The surface covered by this antibody was a patchwork of strands and loops on a YjbR family protein from the Terrabacteria group, with aromatic rings and prolines lying among charged side chains.

The target sequence: MSEHSKVTVDEAILAPVRAICLAYPEAIETETFGAPTFQVRSKNFAMLHQPEGRTAVWCKAPPGAQAAYVTSEPDRYYAPPYLGPKGWVAAWLDPERTPDWDEIAAIIDESYRLVAPKRLVARLDSE

The starting antibody's heavy and light variable domains: VH: QVQLVQSGAEVKKPGASVKVSCKASGYTFTDYFMHWVRQAPGQGLEWMGYINPKDGDTKYNEKFRGKATMTSDTSASTAYMELSSLRSDDTAVYYCARQENPVSGMAYWGQGTTVTVSS VL: DIVMTQSPSTLSASVGDRVTITCKASQDIRRWFAWYQQKPGKAPKLLISDAISLESGVPSRFSGSGSGTEFTLTISSLQPDDFATYFCQQYKILPETFGQGTKLEIK

Folding the sequences together gives this model.
């Protein structure tokens, strides 16, 4: 356990992200790089990271969506390291530039739907 | 606490293969990517690639595509890097390293494995 | 690939001196940048991450600055333990790349 090198996320940010992510079927919280990570069936669909002293959530996006987010709102979105080439997008969660939590929930929802097995996605549609 | 312990030095002839191991302890092995970095004698550091131990996904520096193969054994908390078709210019120290998070450098390094390729 | 260019290649200095090492990136890498110290026969030691964040256990005489394309490592009062080779690294865009190194020698 690398607890002393662990990234600490402000509860004002972590709690809403947890509430969104853990509502999904079979979603669990774990750690990646010592930072909060949300998985379904061993695949990440949301991760919290703190580049530049700020907090961001990393999510998978549909083809073309990463470029659209980053180009249109570069102050709010960026292409994360390692996963950017795979179409992932990062959204800043700074309290002073607080994102619309409905918008963040939508980005997380899309990521879950891209990552999760079809039968779990079907449960979301019927519930 | 966090430790990366690498296998011992190797002396090989051209054309041979070598497999370097990196045993991790003090943390959850699957939570972090493992990177490999080489350093030829008297030279700088060169990033070779990484493996995600959770699913085995890899990314290679194009320079080492086909030369290096990175694998891991999660039950043994060990990462491996195999070098094939060794040449004299593969002589170097090979390090495994763990990046603390994606916006930090590599805080934990193995002690290095010297691979010497000579005829 | 992003080219990381360090200057100077070699720096001679005395104990107590203030020294500065510069690293330039060929593209904007924001602050996704690190400094390492390496002594002969040893693995590199991470000094600074995120361009400015001092790693745990690193003496406060080390500091980092910069963002975008130009970065600086400063040692405010050089100590005998600081004679080593220093490398910069970017980790924004794959492949990750290191600078060629700066050897800090005793004058």
């Amino acid at each position: 356990m690398s607890e002393h090198s662990k990234v600490t996320v402000d509860e004002a940010i972590l709690a809403p992200v947890r509430a969104i992510c853990l509502a999904y079927p079979e979603a669990i919280e774990t750690e990646t790089f010592g930072a909060p990570t949300f998985q379904v069936r061993s695949k990440n669909f949301a991760m919290l990271h703190q580049p530049e002293g700020r907090t961001a959530v990393w999510c998978k996006a549909p083809p073309g969506a990463q470029a659209a987010y980053v180009t249109s709102e570069p102050d709010r979105y960026y292409a994360p390291p390692y996963l950017g080439p795979k179409g992932w997008v990062a959204a800043w969660l700074d309290p002073e530039r607080t994102p619309d939590w409905d918008e963040i929930a939508a980005i997380i929802d899309e990521s879950y739907r891209l990552v999760a097995p079809k039968r779990l996605v079907a449960r979301l549609d019927s519930e | 606490q966090v430790q990366l312990v690498q296998s011992g030095a190797e002396v090989k002839k051209p054309g041979a293969s070598v497999k370097v191991s990196c045993k991790a302890s003090g943390y959850t092995f699957t939570d972090y990517f493992m990177h490999w970095v080489r350093q030829a004698p008297g030279q700088g550091l060169e990033w070779m690639g990484y493996i995600n131990p959770k699913d085995g996904d890899t990314k290679y520096n194009e320079k080492f595509r086909g030369k290096a193969t990175m694998t891991s054994d999660t039950s043994a908390s060990t990462a491996y890097m195999e070098l094939s078709s060794l040449r004299s210019d593969d002589t170097a120290v090979y390090y495994c390293a763990r990046q603390e998070n994606p916006v930090s450098g590599m805080a934990y390094w193995g002690q290095g494995t010297t691979v010497t390729v000579s005829s | 690939d992003i080219v990381m260019t360090q200057s100077p290649s070699t720096l001679s200095a005395s104990v107590g001196d203030r020294v500065t090492i510069t690293c330039k990136a060929s593209q904007d890498i924001r602050r996704w940048f690190a400094w390492y110290q390496q002594k002969p026969g040893k693995a590199p030691k991470l000094l600074i991450s995120d361009a400015i964040s001092l790693e745990s256990g690193v003496p406060s005489r080390f500091s980092g600055s910069g963002s975008g394309t130009e970065f600086t490592l400063t040692i405010s009062s050089l100590q005998p333990d600081d004679f080593a080779t220093y490398f910069c690294q970017q980790y924004k865009i794959l492949p990750e790349t290191f600078g060629q190194g700066t050897k800090l020698e005793i004058k």

Residues are numbered sequentially along each chain, not by an antibody scheme, and those marked heavy or light belong to the binder. At the start, both chains gathered around target Tyr82, while the heavy chain covered target Phe33 and the light chain met target Pro51 and Glu52. Every structure and outcome here reflects a computed picture of the interface, with nothing measured at the bench.

## Trial 1: Light Arg31

The series began with light arginine 31 to asparagine, in CDR-L1, where the arginine rested against target Glu52. Predicted binding was weaker, and the start remained the working design. The variant could not be placed reliably, so it is only an inference that a long, positive side chain suited this acidic neighbour better.

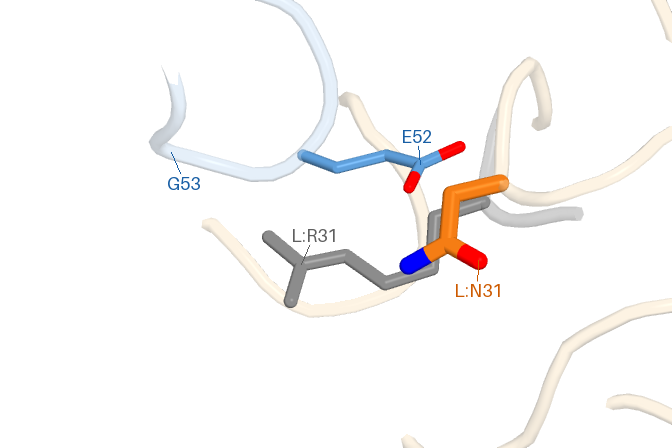
Light arginine 31 to asparagine, with the old side chain gray, the new one orange, and target Glu52 and Gly53 blue. Only one of the repeated predictions is pictured each time, with dashes for its possible hydrogen bonds; the text follows the consensus of the predictions, so the two can differ.

## Trial 2: Light Glu96

Light glutamate 96 to aspartate shortened a CDR-L3 side chain that hydrogen-bonded to target Tyr82. The modelled interaction got stronger, and this became the working design. Aspartate kept the bond, perhaps holding it with less flexibility. Elsewhere, however, some contacts with target Glu52 and Tyr82 disappeared, so the contacts alone did not explain the gain.

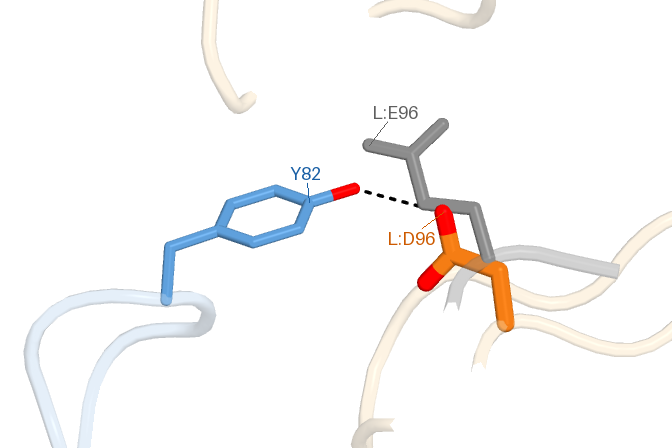
Light glutamate 96 to aspartate, beside target Tyr82.

## Trial 3: Heavy Asp31 and light Trp32

Heavy aspartate 31 to asparagine came together with light tryptophan 32 to phenylalanine. The aspartate, in CDR-H1, only grazed target Phe33, while the tryptophan, in CDR-L1, lay against target Pro51, Tyr78 and Pro81. The pair was predicted to strengthen binding, and both were carried forward.

Heavy Asn31 made a backbone-to-backbone hydrogen bond with target Phe33, and the smaller light-chain ring kept the tryptophan's partners. Removing a negative charge near target Glu31 may have helped, but neither replacement was tested alone.

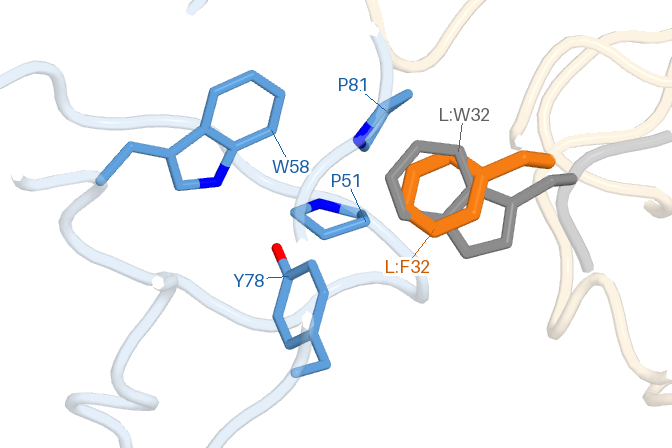
Light tryptophan 32 to phenylalanine, with target Pro51, Trp58, Tyr78 and Pro81.

## Trial 4: Light Arg30

Next was light arginine 30 to valine. This CDR-L1 arginine formed a salt bridge with target Glu52, though it also sat near the like charge of target Arg54. Predicted binding was greatly reduced, and the arginine stayed. No dependable arrangement of the complex emerged, but the salt bridge, which valine cannot form, plausibly outweighed the repulsion.

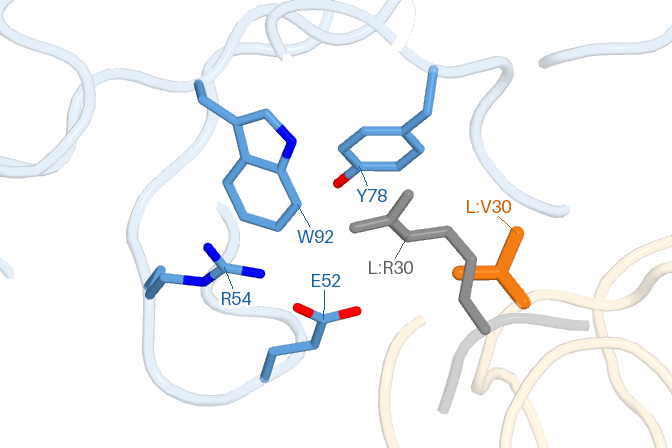
Light arginine 30 to valine, with target Glu52, Arg54, Tyr78 and Trp92.

## Trial 5: Heavy Pro102

Heavy proline 102 to leucine altered a CDR-H3 residue nestled against target Phe33, His49, Trp58 and Tyr82. The variant was predicted to bind far better and became the working design.

Leucine kept those partners and also reached target Leu83. Meanwhile heavy Asn31, Tyr32 and His35 gained packing against target Thr32, Gly34 and Tyr82, respectively. The larger hydrophobic side chain probably filled this aromatic pocket more completely, and releasing proline's backbone constraint may have helped the loops settle.

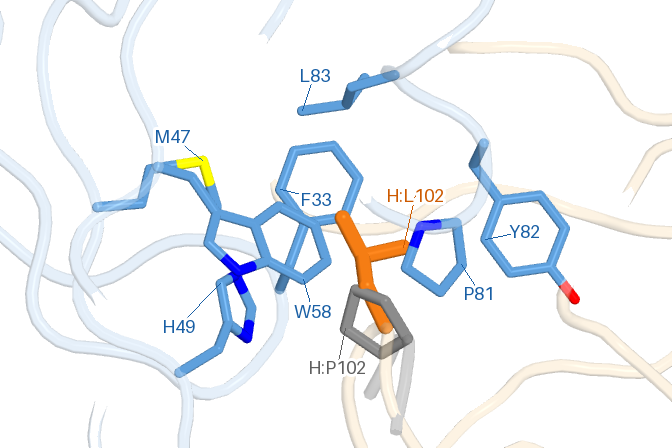
Heavy proline 102 to leucine, among target Phe33, His49, Trp58, Tyr82 and Leu83.

## Trial 6: Heavy Tyr50

In CDR-H2, heavy tyrosine 50 to asparagine removed a ring that leaned on target Tyr82. The modelled interaction got weaker, so the tyrosine was retained. Asparagine scarcely reached Tyr82, and heavy Lys54 lost its packing against target Ser42. A short amide apparently could not supply the broad surface of a ring.

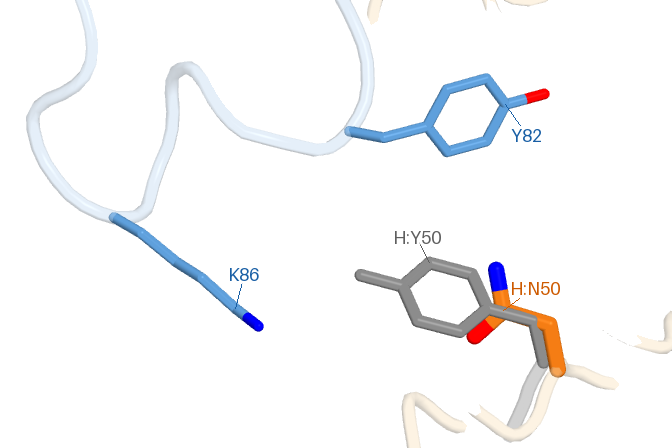
Heavy tyrosine 50 to asparagine, near target Tyr82 and Lys86.

## Trial 7: Light Phe32

Light phenylalanine 32 to valine changed the residue spanning target Pro51, Tyr78 and Pro81. This replacement was predicted to weaken binding and was set aside. Valine held on to Pro81 alone, and light Arg30 no longer packed against target Glu52. Hydrophobicity was seemingly not enough without the reach to cross this patch.

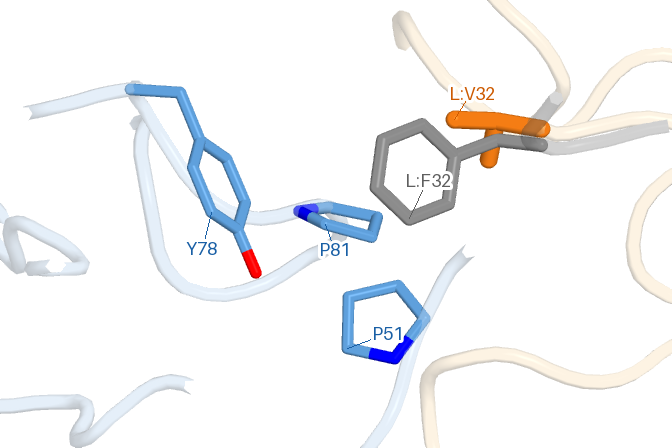
Light phenylalanine 32 to valine, with target Pro51, Tyr78 and Pro81.

## Trial 8: Heavy Thr28

Heavy threonine 28 to methionine involved a CDR-H1 position with no persistent target contact. Predicted binding was essentially unchanged, and the working design stood. Methionine found no regular partner either, suggesting that this position lay outside the interface.

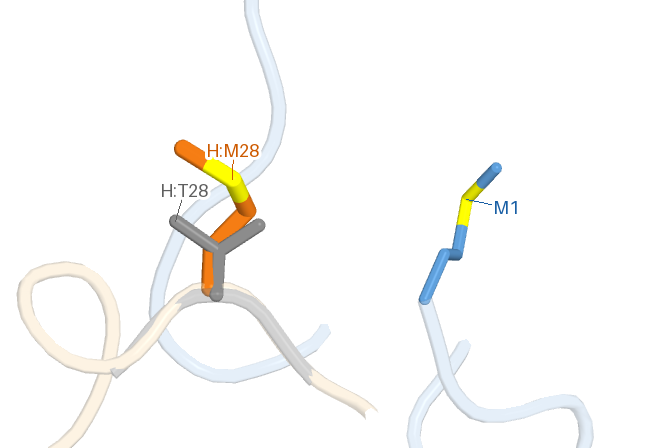
Heavy threonine 28 to methionine, shown with target Met1.

## Trial 9: Heavy Val103

Heavy valine 103 to threonine introduced a hydroxyl where CDR-H3 touched target Pro51 and Trp58. The variant was predicted to bind about as well and was not adopted. Threonine preserved that packing and added target His49. Both side chains have a similar branched shape, which may have mattered more than polarity.

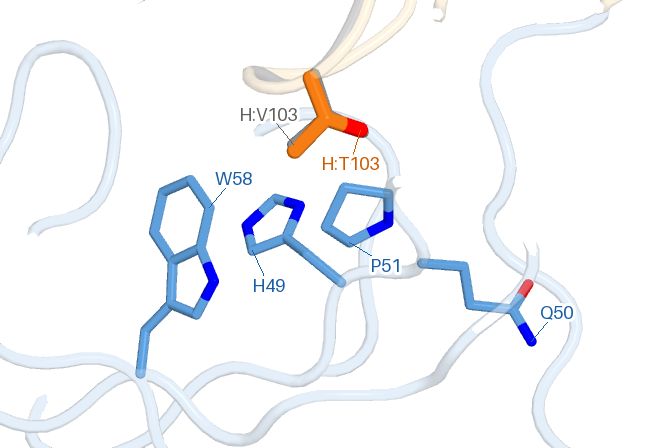
Heavy valine 103 to threonine, with target His49, Gln50, Pro51 and Trp58.

## Trial 10: Heavy Tyr27 and light Phe32

This trial combined heavy tyrosine 27 to asparagine with light phenylalanine 32 to tyrosine. The CDR-H1 tyrosine had no consistent target partner, whereas the phenylalanine covered target Pro51, Tyr78 and Pro81. Predicted binding was much weaker, and both replacements were dropped.

The new light-chain ring lost target Tyr78, and heavy Tyr32 lost its hold on target Gly34. Heavy Asn27 still had no partner. The added hydroxyl may have fitted poorly, or heavy Tyr27 may have supported its loop from within; the trial could not separate these possibilities.

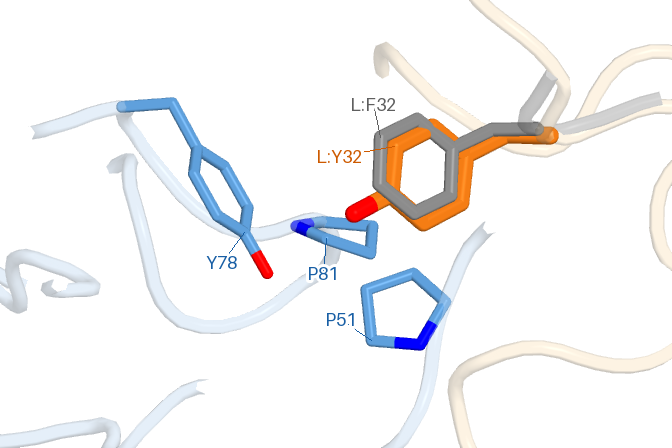
Light phenylalanine 32 to tyrosine, with target Pro51, Tyr78 and Pro81.

## Trial 11: Heavy Tyr32 and Tyr50

Heavy tyrosine 32 to lysine was paired with heavy tyrosine 50 to aspartate. The former tyrosine lay over target Phe33 and Gly34 and hydrogen-bonded to the glycine's backbone; the latter met target Tyr82. The modelled interaction got far weaker, and neither replacement was kept.

Both new residues merely brushed those partners, and heavy Asn31 and His35 also lost contacts. Exchanging rings for charges probably loosened the fit around both target aromatics, though each replacement's share was unknown.

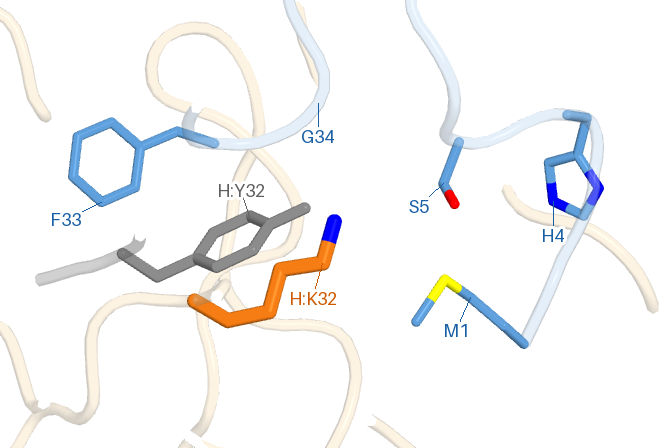
Heavy tyrosine 32 to lysine, with target His4, Ser5, Phe33 and Gly34.

## Trial 12: Heavy Glu100

Heavy glutamate 100 to tyrosine enlarged a CDR-H3 residue that skimmed target His4, Ser5, Lys6, Phe33 and Gly34. Predicted binding stayed about level, and glutamate remained. The ring did settle against His4 and Ser5, but packing on this possibly mobile end of the target seemed to be worth little.

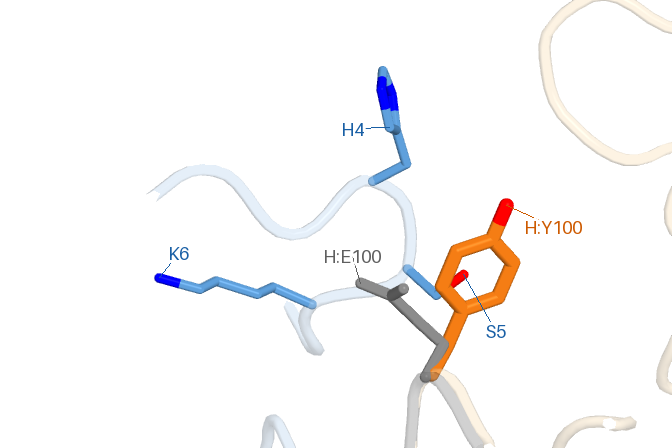
Heavy glutamate 100 to tyrosine, beside target His4, Ser5 and Lys6.

## Trial 13: Heavy Lys54 and Asn101

Heavy lysine 54 to aspartate accompanied heavy asparagine 101 to serine. The CDR-H2 lysine touched target Ser42 and hydrogen-bonded to its backbone, while the CDR-H3 asparagine rested on target Val7 and Gly34. The modelled interaction held roughly steady, and the working design was left alone. Only glancing contacts survived at either position, which suggested that both were peripheral, unless opposing effects cancelled.

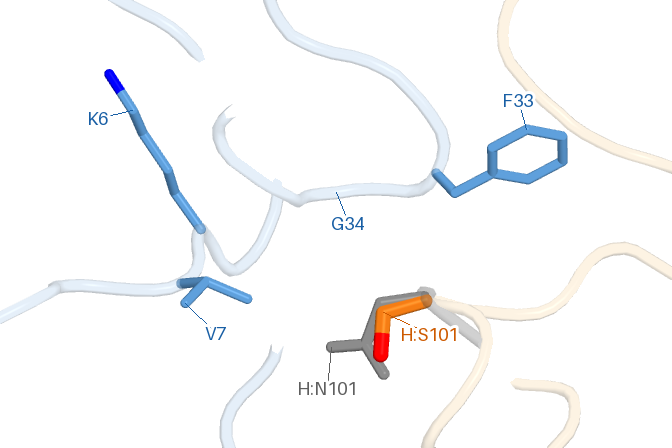
Heavy asparagine 101 to serine, with target Lys6, Val7, Phe33 and Gly34.

## Trial 14: Heavy Gly26

Heavy glycine 26 to histidine added a side chain at a CDR-H1 position lacking any lasting target contact. It made little difference to predicted binding and was not carried forward. Histidine just reached target Ser2 and Glu3, probably too lightly to matter.

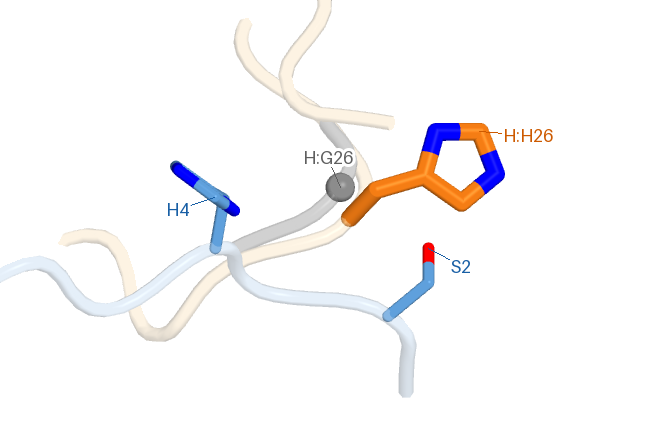
Heavy glycine 26 to histidine, with target Ser2 and His4.

## Trial 15: Heavy Tyr50

Heavy tyrosine 50 to lysine put a flexible, positive side chain in place of the ring beside target Tyr82. The variant was predicted to bind far worse, so tyrosine stayed.

Lysine hardly met Tyr82, and heavy Asn31 and Tyr32 lost contacts along target Glu31 to Phe33. New contacts elsewhere with target Ser5, Tyr78 and Tyr82 did not compensate. As with asparagine and aspartate here, lost ring packing was a likely cause, perhaps compounded this time by repulsion from target Lys86.

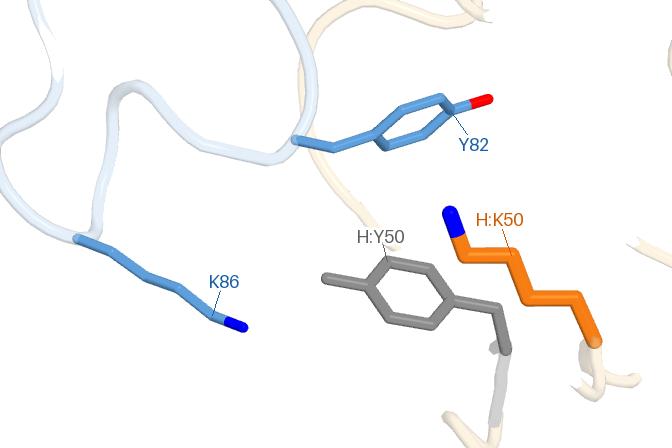
Heavy tyrosine 50 to lysine, near target Tyr82 and Lys86.

## Trial 16: Heavy Glu100

Heavy glutamate 100 to aspartate shortened the acid that loosely bordered target His4 to Lys6, Phe33 and Gly34. Predicted binding was about the same, and glutamate was retained. Aspartate sat against target His4, but as with tyrosine, closer contact there appeared to add little.

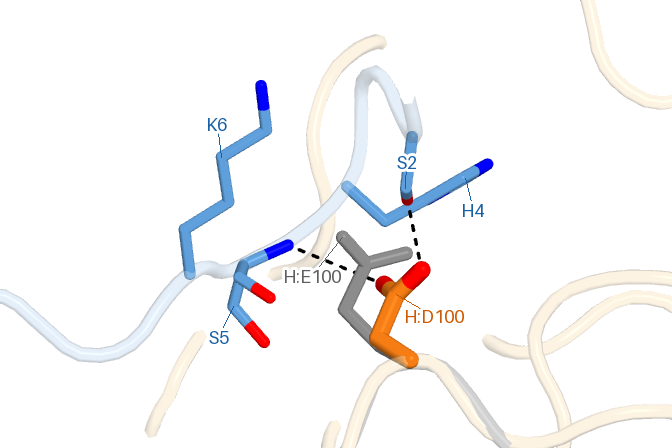
Heavy glutamate 100 to aspartate, with target Ser2, His4, Ser5 and Lys6.

## The design and its target

The highest-ranked design was the one from trial 5, predicted to bind far better than the start. It carried heavy Asn31 and Leu102 together with light Phe32 and Asp96.

Its sequence: VH: QVQLVQSGAEVKKPGASVKVSCKASGYTFTNYFMHWVRQAPGQGLEWMGYINPKDGDTKYNEKFRGKATMTSDTSASTAYMELSSLRSDDTAVYYCARQENLVSGMAYWGQGTTVTVSS VL: DIVMTQSPSTLSASVGDRVTITCKASQDIRRFFAWYQQKPGKAPKLLISDAISLESGVPSRFSGSGSGTEFTLTISSLQPDDFATYFCQQYKILPDTFGQGTKLEIK

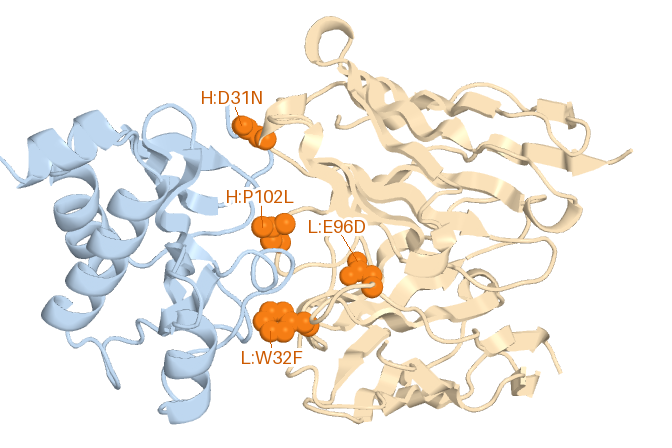
The whole final complex, with the target pale blue, the binder pale orange and the side chains that differ from the start as orange spheres.

The predictions favored, most clearly, a hydrophobic leucine at heavy 102, in the pocket formed by target Phe33, His49, Trp58, Tyr82 and Leu83. Around target Tyr82, they favored an aromatic ring at heavy 50 and a short hydrogen-bonding acid at light 96. Heavy Phe33, His35 and Gln99 also lined that site but were never varied.

On the light chain, they favored arginines at 30 and 31 beside target Glu52, and phenylalanine at 32 across target Pro51, Tyr78 and Pro81. Neutral heavy Asn31 and aromatic heavy Tyr32 appeared to suit the target backbone around Phe33 and Gly34, although that evidence came only from paired replacements.

Predicted binding gained little from changes at heavy 26, 28, 100 or 103, or at 54 and 101 together. The changes to avoid, on these predictions, were trading the central rings for charged or small side chains and giving up the arginines facing target Glu52.